Design review of a nanobody against a Vitreoscilla DUF2513 protein

A tryptophan near the N-terminus marked this site on the DUF2513 domain-containing protein from Vitreoscilla, where a helical patch adjoined the C-terminal tail. All structures and outcomes here were computed, and none was confirmed by experiment.

Target sequence: MKCDWNLIYAILLILEEKGSAALPSNQIKIEKFSTEQIHYHCQLLYEREFISGKKMSNGNEKYINIINMTWEGHEFLDSLRAEPI

Starting nanobody, numbered sequentially along the chain: QVQLVETGGGLVQAGGSLRLSCAASGSTSDIRSVGWFRQAPGKEREFVATIMVSLRETYYADSVKGRFTISRDNGKNMVYLQMHSLKPEDTAIYYCAASPLFGATDEEEYDYWGQGTQVTVSS

The predicted pose of the binder on its target:
């Protein structure tokens, strides 16, 4: 499964706007992306230490219970935004 | 509204080199990919190359890999297509295009288009 930067960006925007409550990755819904795609990209973000959380398993379903975006995650999100003219 | 203007087209001998430039103006803050497409007479417009603005990653059509290089100028809204080892089959109108998506390679993903610049490669 390839990294889709559009999905990375969408996930990080969602996490930027969420409150203090944890957000399970399997509850994230983004139009045009499957739950499997979203989980894979949350794993990439977790491995890069851009998000903090706990890896979870519920029967056959794997997900990350996301606590917050890290400092490094915020810096990365900012770098994805278009440069001012 | 984004405006794109291509320059640098012209006539060149086979084996030669040419650099196309694309100047972007207007509301460019949502643009994430800038790419080049080309259309030869009687053919469908085809993808050539794209660059992700913030990530500086590039993608190329197989037909131009190793011969063409897409790049951008820091601090300016300029994107370049450096073409080397040109062949008569590279003859086409070259279009600069811009997309709100990262890594767009399909024509339908591009919202803004320039008017095109002619490249003619003679044998």

At the start, the binder's Phe102 in CDR3 lay against target Trp5, Asn6, Tyr9 and Leu80. From CDR2, Met52 and Leu55 also met target Trp5, while CDR1 reached target Tyr9 and the tail's Ile85. This design served as the parent sequence until a candidate bettered it.

The first candidate, p.Thr28Phe+p.Ser54Asp, replaced binder residues touching target Ile85 and Leu80, respectively. I read it as a predicted loss for binding. No reliable pose emerged, so contacts could not explain why.

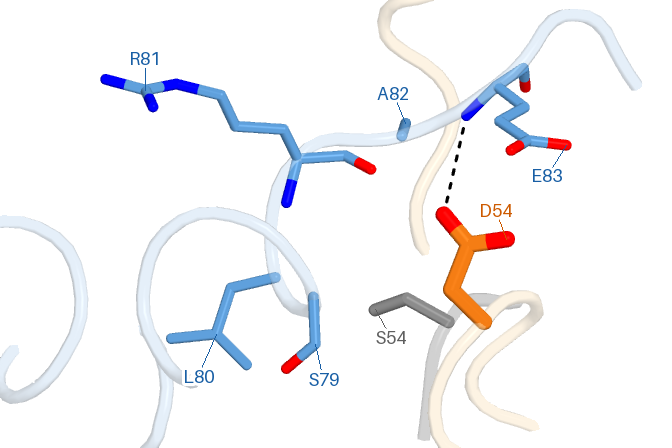
Binder mutation p.Ser54Asp is shown with the old side chain gray, the new one orange and target Ser79 through Glu83 blue. Each close-up shows one of several predicted models, with close polar atoms joined by dashes; some don't hold up in repeat predictions, and the text doesn't count them.

In CDR3, p.Leu101Ile+p.Phe102Arg changed the leucine resting on target Asn6 and the phenylalanine spanning the helical patch. This candidate was expected to bind less avidly than the parent sequence. Its placement was uncertain, perhaps because charged arginine suited the largely nonpolar patch poorly.

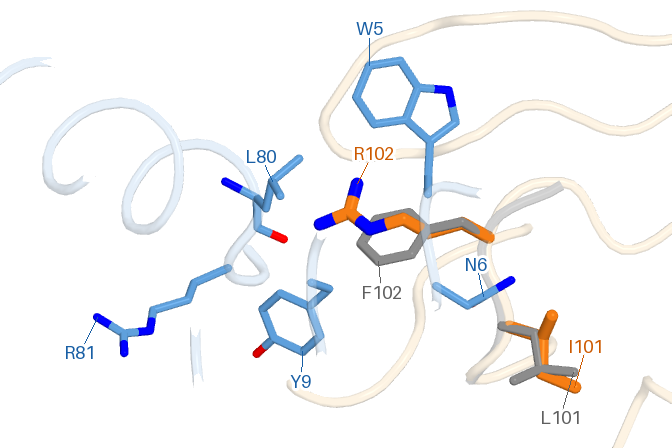
Candidate p.Leu101Ile+p.Phe102Arg is laid onto the earlier pose beside target Trp5, Asn6, Tyr9 and Leu80.

In CDR1, p.Gly26Pro+p.Arg32Lys replaced a glycine with no lasting contact and an arginine that leaned on and hydrogen-bonded to target Tyr9. It behaved as an improved binder in the prediction and became the parent sequence. Binder Lys32 kept the packing without the bond, Pro26 stayed clear, and Val34 gained contact with target Ile85. Proline may have stiffened the loop, but neither mutation was tested alone.

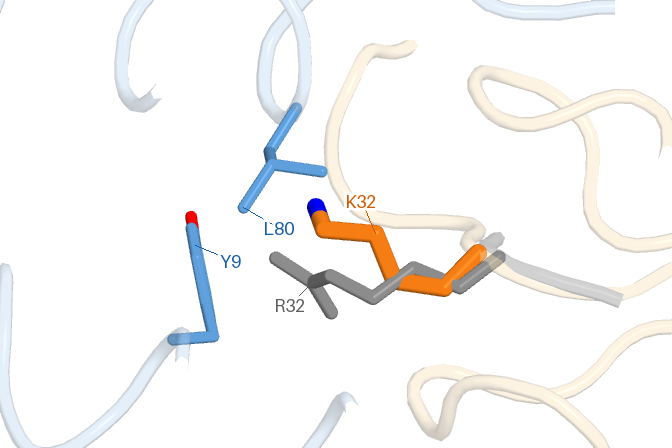
Mutation p.Arg32Lys is shown with target Tyr9 and Leu80.

Next, p.Ser27Thr+p.Ser54Gln changed a CDR1 serine grazing target Pro84 and Ile85 and the CDR2 serine on target Leu80. I took this as a predicted gain for binding, and both mutations were carried forward. Binder Thr27 settled against target Ile85, Gln54 stayed on target Leu80, and Lys32 gained a hydrogen bond to that leucine's backbone. Closer packing and the new bond plausibly contributed.

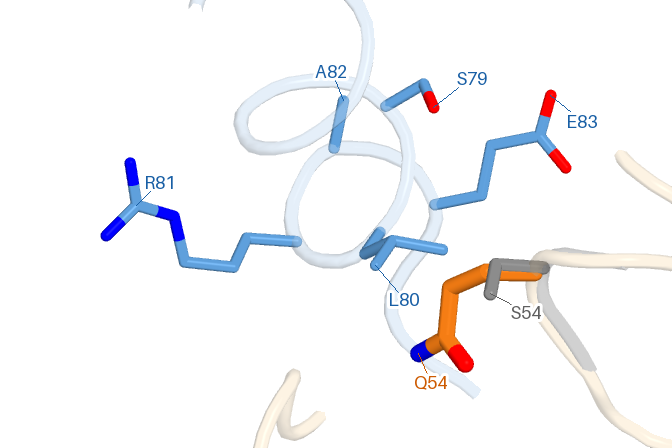
Mutation p.Ser54Gln is shown with target Ser79 through Glu83.

Candidate p.Ser29Asn+p.Leu55Ile+p.Arg56Gln altered a serine against target Arg81 and Pro84, a leucine against target Trp5, Phe76 and Leu80, and an arginine salt-bridged to target Glu83. It was predicted to bind less tightly than the parent sequence. Binder Asn29 bonded to the backbone of target Arg81, but Ile55 reached only target Trp5, and both the salt bridge and the bond from binder Lys32 disappeared. Isoleucine's earlier branching may have covered the patch less well.

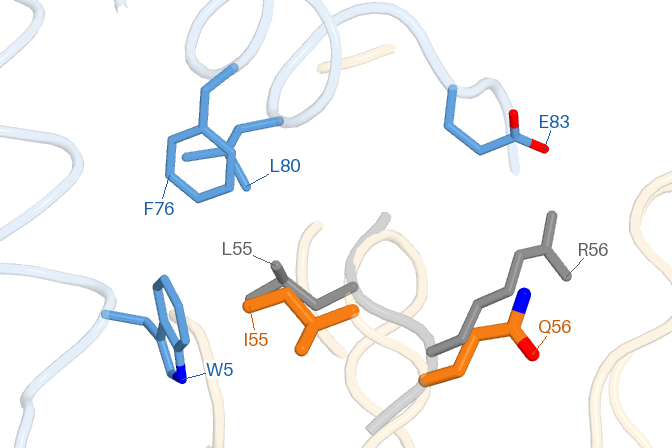
Mutations p.Leu55Ile+p.Arg56Gln are shown with target Trp5, Phe76, Leu80 and Glu83.

Candidate p.Ile31Met+p.Leu55Glu+p.Glu57Arg changed that same leucine, an isoleucine on target Ile85 and a glutamate brushing target Trp5. It was modelled as a severely compromised binder. No dependable pose remained, and putting a carboxylate against hydrophobic side chains was a likely cause.

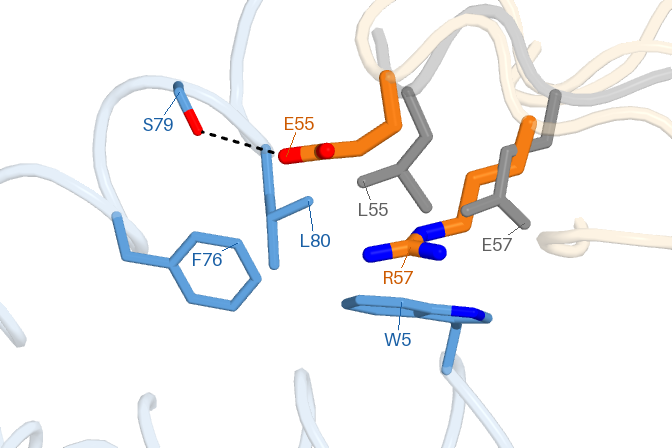
Mutations p.Leu55Glu+p.Glu57Arg are shown with target Trp5, Phe76 and Leu80.

With p.Lys32Met+p.Leu55Trp, the leucine on the patch changed alongside the lysine linking target Tyr9 and Leu80. To my eye, this was a large predicted loss. The nanobody could not be placed reliably; tryptophan may have been too bulky, and methionine lacked lysine's hydrogen-bond donor.

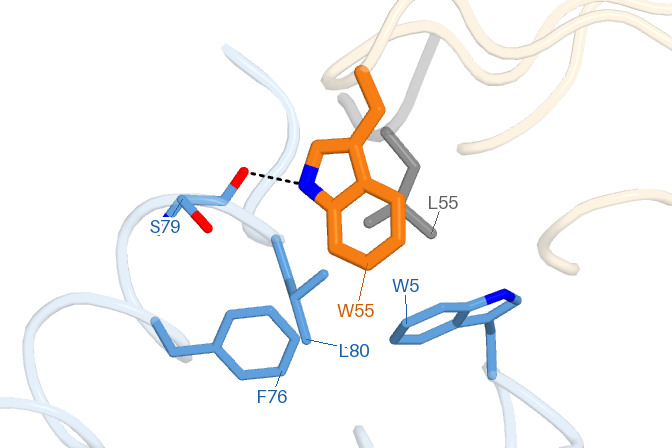
Mutation p.Leu55Trp is shown with target Trp5, Phe76 and Leu80.

In CDR2, p.Gln54Lys+p.Arg56Gly replaced the glutamine on target Leu80 and the arginine paired with target Glu83. Binding was expected to be weaker than for the parent sequence. Binder Lys54 only skimmed the target and Gly56 held no contact, while Thr27 lost its packing and Lys32 and framework Arg72 their hydrogen bonds. Removing the salt bridge without a compensating contact may have loosened the tail.

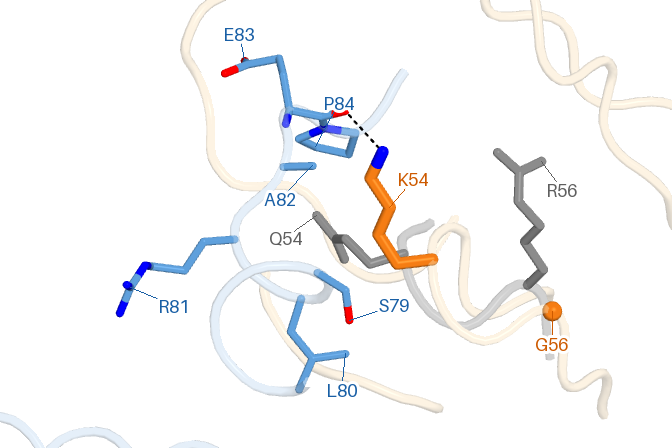
Mutations p.Gln54Lys+p.Arg56Gly are shown with target Ser79 through Pro84.

Candidate p.Thr28Ser+p.Ser29Asn+p.Leu101Phe changed a threonine bonded backbone to backbone with target Ile85, the serine on target Arg81 and Pro84, and the leucine on target Asn6. It behaved in the prediction much like the parent sequence and was not adopted. The backbone bond survived, binder Asn29 and Phe101 made only light contact, and Thr27 gained target Pro84. These small shifts may have cancelled out.

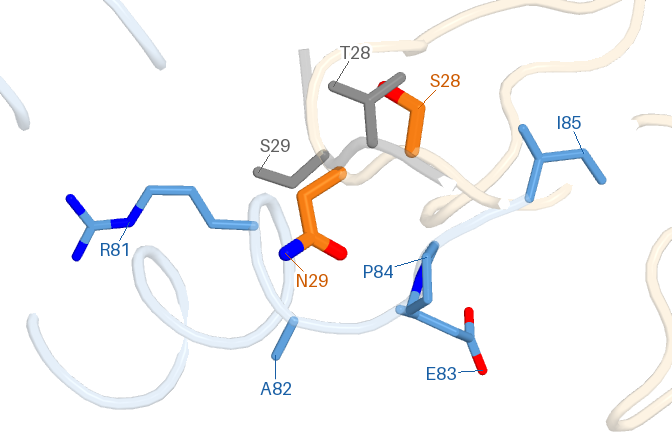
Mutations p.Thr28Ser+p.Ser29Asn are shown with target Arg81 through Ile85.

Candidate p.Lys32Arg+p.Leu101Val replaced the lysine at target Tyr9 and Leu80 and the leucine at target Asn6. I counted it a predicted loss. Binder Arg32 kept the lysine's contacts and added a hydrogen bond to target Tyr9, but Val101 scarcely reached target Asn6 and Thr27 left target Ile85. Lost packing apparently outweighed the added bond.

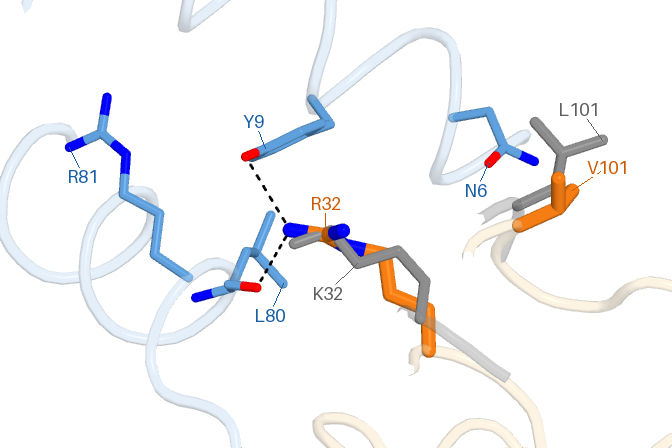
Mutations p.Lys32Arg+p.Leu101Val are shown with target Asn6, Tyr9 and Leu80.

Candidate p.Ile31Leu+p.Phe102Ile altered the isoleucine on target Ile85 and the phenylalanine among target Trp5, Asn6, Tyr9 and Leu80. It was predicted to bind far less avidly than the parent sequence. The pose was unresolved, possibly because isoleucine could not replace a broad aromatic face.

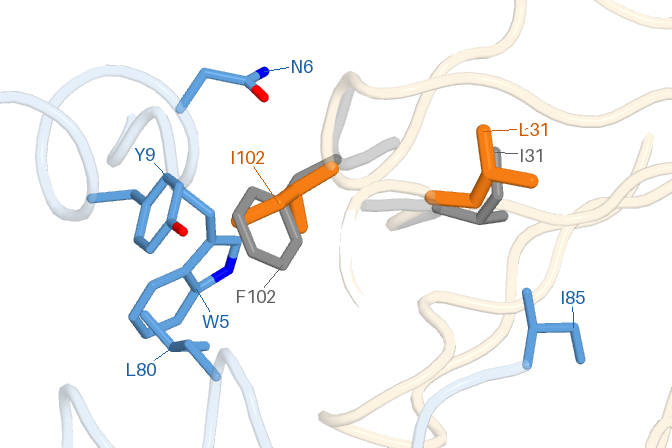
Mutations p.Ile31Leu+p.Phe102Ile are shown with target Trp5, Tyr9, Leu80 and Ile85.

Candidate p.Lys32Gly+p.Phe102Ile paired the same ring replacement with removal of the side chain at target Tyr9 and Leu80. It was modelled as a badly compromised binder, again without a trustworthy pose. Suspicion fell on the shared mutation, though it was never isolated.

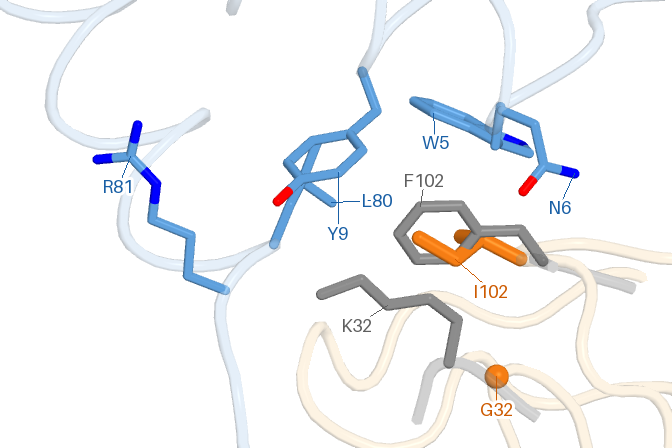
Mutations p.Lys32Gly+p.Phe102Ile are shown with target Trp5, Asn6, Tyr9 and Leu80.

Candidate p.Thr27Ile+p.Val53Trp+p.Gln54Lys changed the threonine and valine against target Ile85 and the glutamine against target Leu80. I saw a predicted loss for binding. Binder Ile27 moved to target Pro84 and Lys54 lay on target Leu80 and Ala82, but Trp53 found no stable partner, and Lys32 and Arg72 lost their bonds. Tryptophan may not have fitted where valine met the tail.

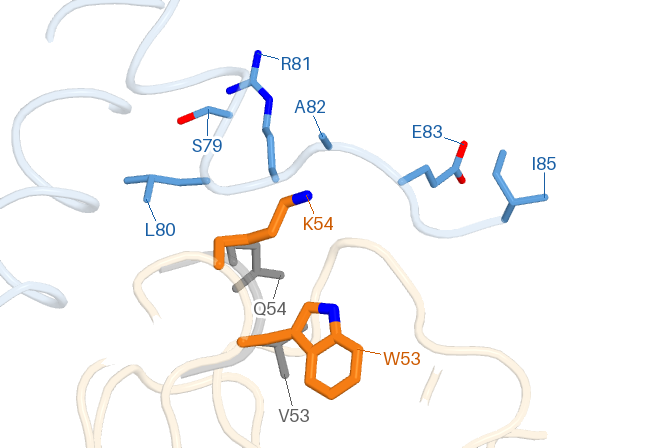
Mutations p.Val53Trp+p.Gln54Lys are shown with target Leu80, Ala82 and Ile85.

Candidate p.Leu55Ile+p.Phe102Tyr modified binder residues that both touched target Trp5 and Leu80. Its expected binding was far weaker than that of the parent sequence. No convincing pose formed; altered branching and an added hydroxyl may together have disturbed a close fit.

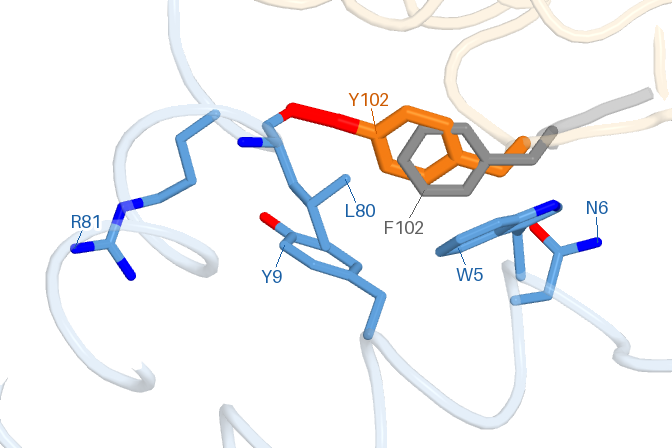
Mutation p.Phe102Tyr is shown with target Trp5, Asn6, Tyr9 and Leu80.

Candidate p.Pro26Gly+p.Gln54Lys+p.Arg56Gly replaced a proline without lasting contact, the glutamine on target Leu80 and the arginine paired with target Glu83. It behaved as a greatly improved binder in the prediction and became the parent sequence. Binder Lys54 lay along target Leu80, Ala82 and Ile85 and hydrogen-bonded to the target backbone at Ala82 and Pro84. Binder Ser29 gained packing and a backbone hydrogen bond with target Glu83, and Thr28 took over from Thr27 against target Ile85, although Arg72 lost its bond to target Pro84.

Only p.Pro26Gly separated this candidate from the unfavorable p.Gln54Lys+p.Arg56Gly, so it made the difference in that background. Since binder Gly26 merely grazed target Glu83, its flexibility probably let CDR1 and the tail settle differently.

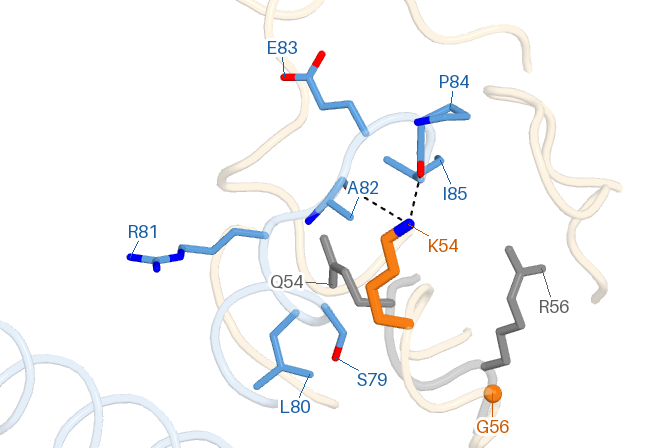
Mutations p.Gln54Lys+p.Arg56Gly are shown with target Ser79 through Ile85.

Candidate p.Ser29Glu+p.Leu55Tyr changed the serine now holding target Glu83 and the leucine on target Trp5, Phe76 and Leu80. I judged it a large predicted loss. With no credible pose, charge repulsion at the tail and crowding at the patch both remained possible explanations.

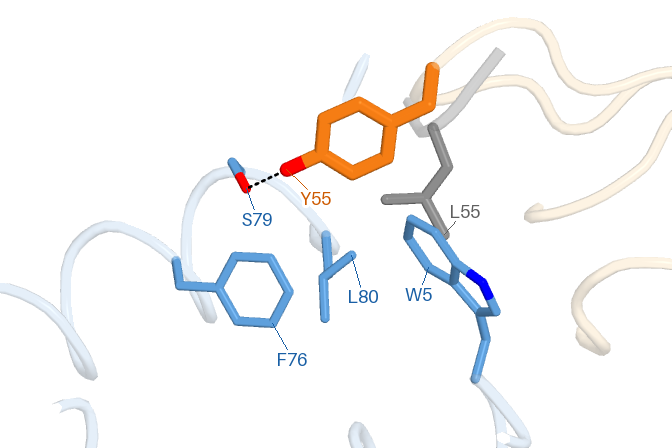
Mutation p.Leu55Tyr is shown with target Trp5, Phe76 and Leu80.

Candidate p.Ser29Val+p.Ile31Leu replaced the serine on target Glu83 and an isoleucine now just brushing target Ile85. It was expected to bind far less tightly than the parent sequence. Both new residues only grazed target Ala82. Binder Asp30 gained a hydrogen bond to target Tyr9, but Thr28 lost its hold on the tail and Lys54 its bond to target Ala82, suggesting a wider rearrangement.

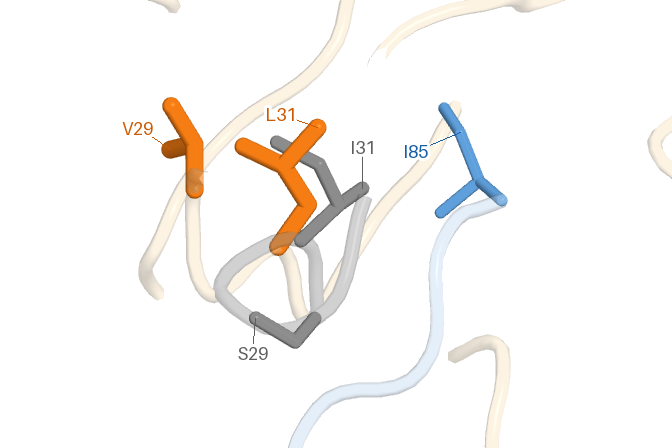
Mutations p.Ser29Val+p.Ile31Leu are shown near target Ile85, with the old binder laid onto the new pose.

The best design overall carried p.Ser27Thr+p.Arg32Lys+p.Ser54Lys+p.Arg56Gly relative to the start and was predicted to bind far better.

Final sequence: QVQLVETGGGLVQAGGSLRLSCAASGTTSDIKSVGWFRQAPGKEREFVATIMVKLGETYYADSVKGRFTISRDNGKNMVYLQMHSLKPEDTAIYYCAASPLFGATDEEEYDYWGQGTQVTVSS

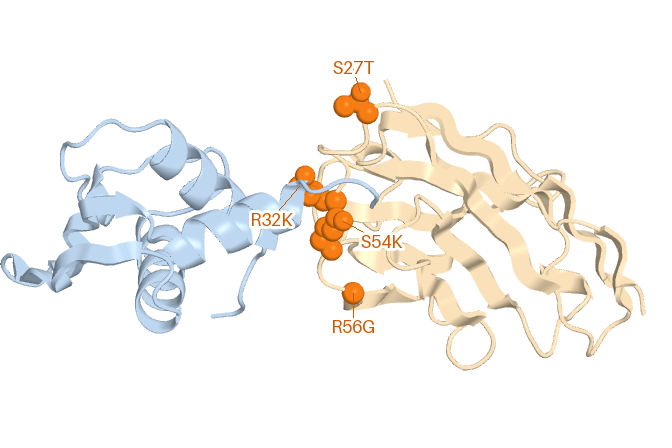
The final complex is shown with the target pale blue, the binder pale orange and side chains differing from the start as orange spheres.

On the target's helical patch, the predictions favored a close hydrophobic fit from binder Phe102 and Leu55, supported by Met52 on target Trp5, Leu101 on target Asn6 and Lys32 on target Tyr9. Every candidate that changed binder Leu55 or Phe102 fared worse, even with conservative replacements, though always alongside other mutations.

Along the target's tail, they favored packing combined with backbone hydrogen bonds, supplied by the binder's small polar Thr28 and Ser29, the long donor Lys54, and framework Arg72 and Asn77, with compact Val53 against target Ile85. Binder Lys54 paid off only in the company of Gly26 and Gly56. The predictions argued against pairing it with Pro26, against charge or altered shape at binder positions 55 and 102, and, more tentatively, against bulk at 53, valine at 29, and acidic side chains at 29 or 54.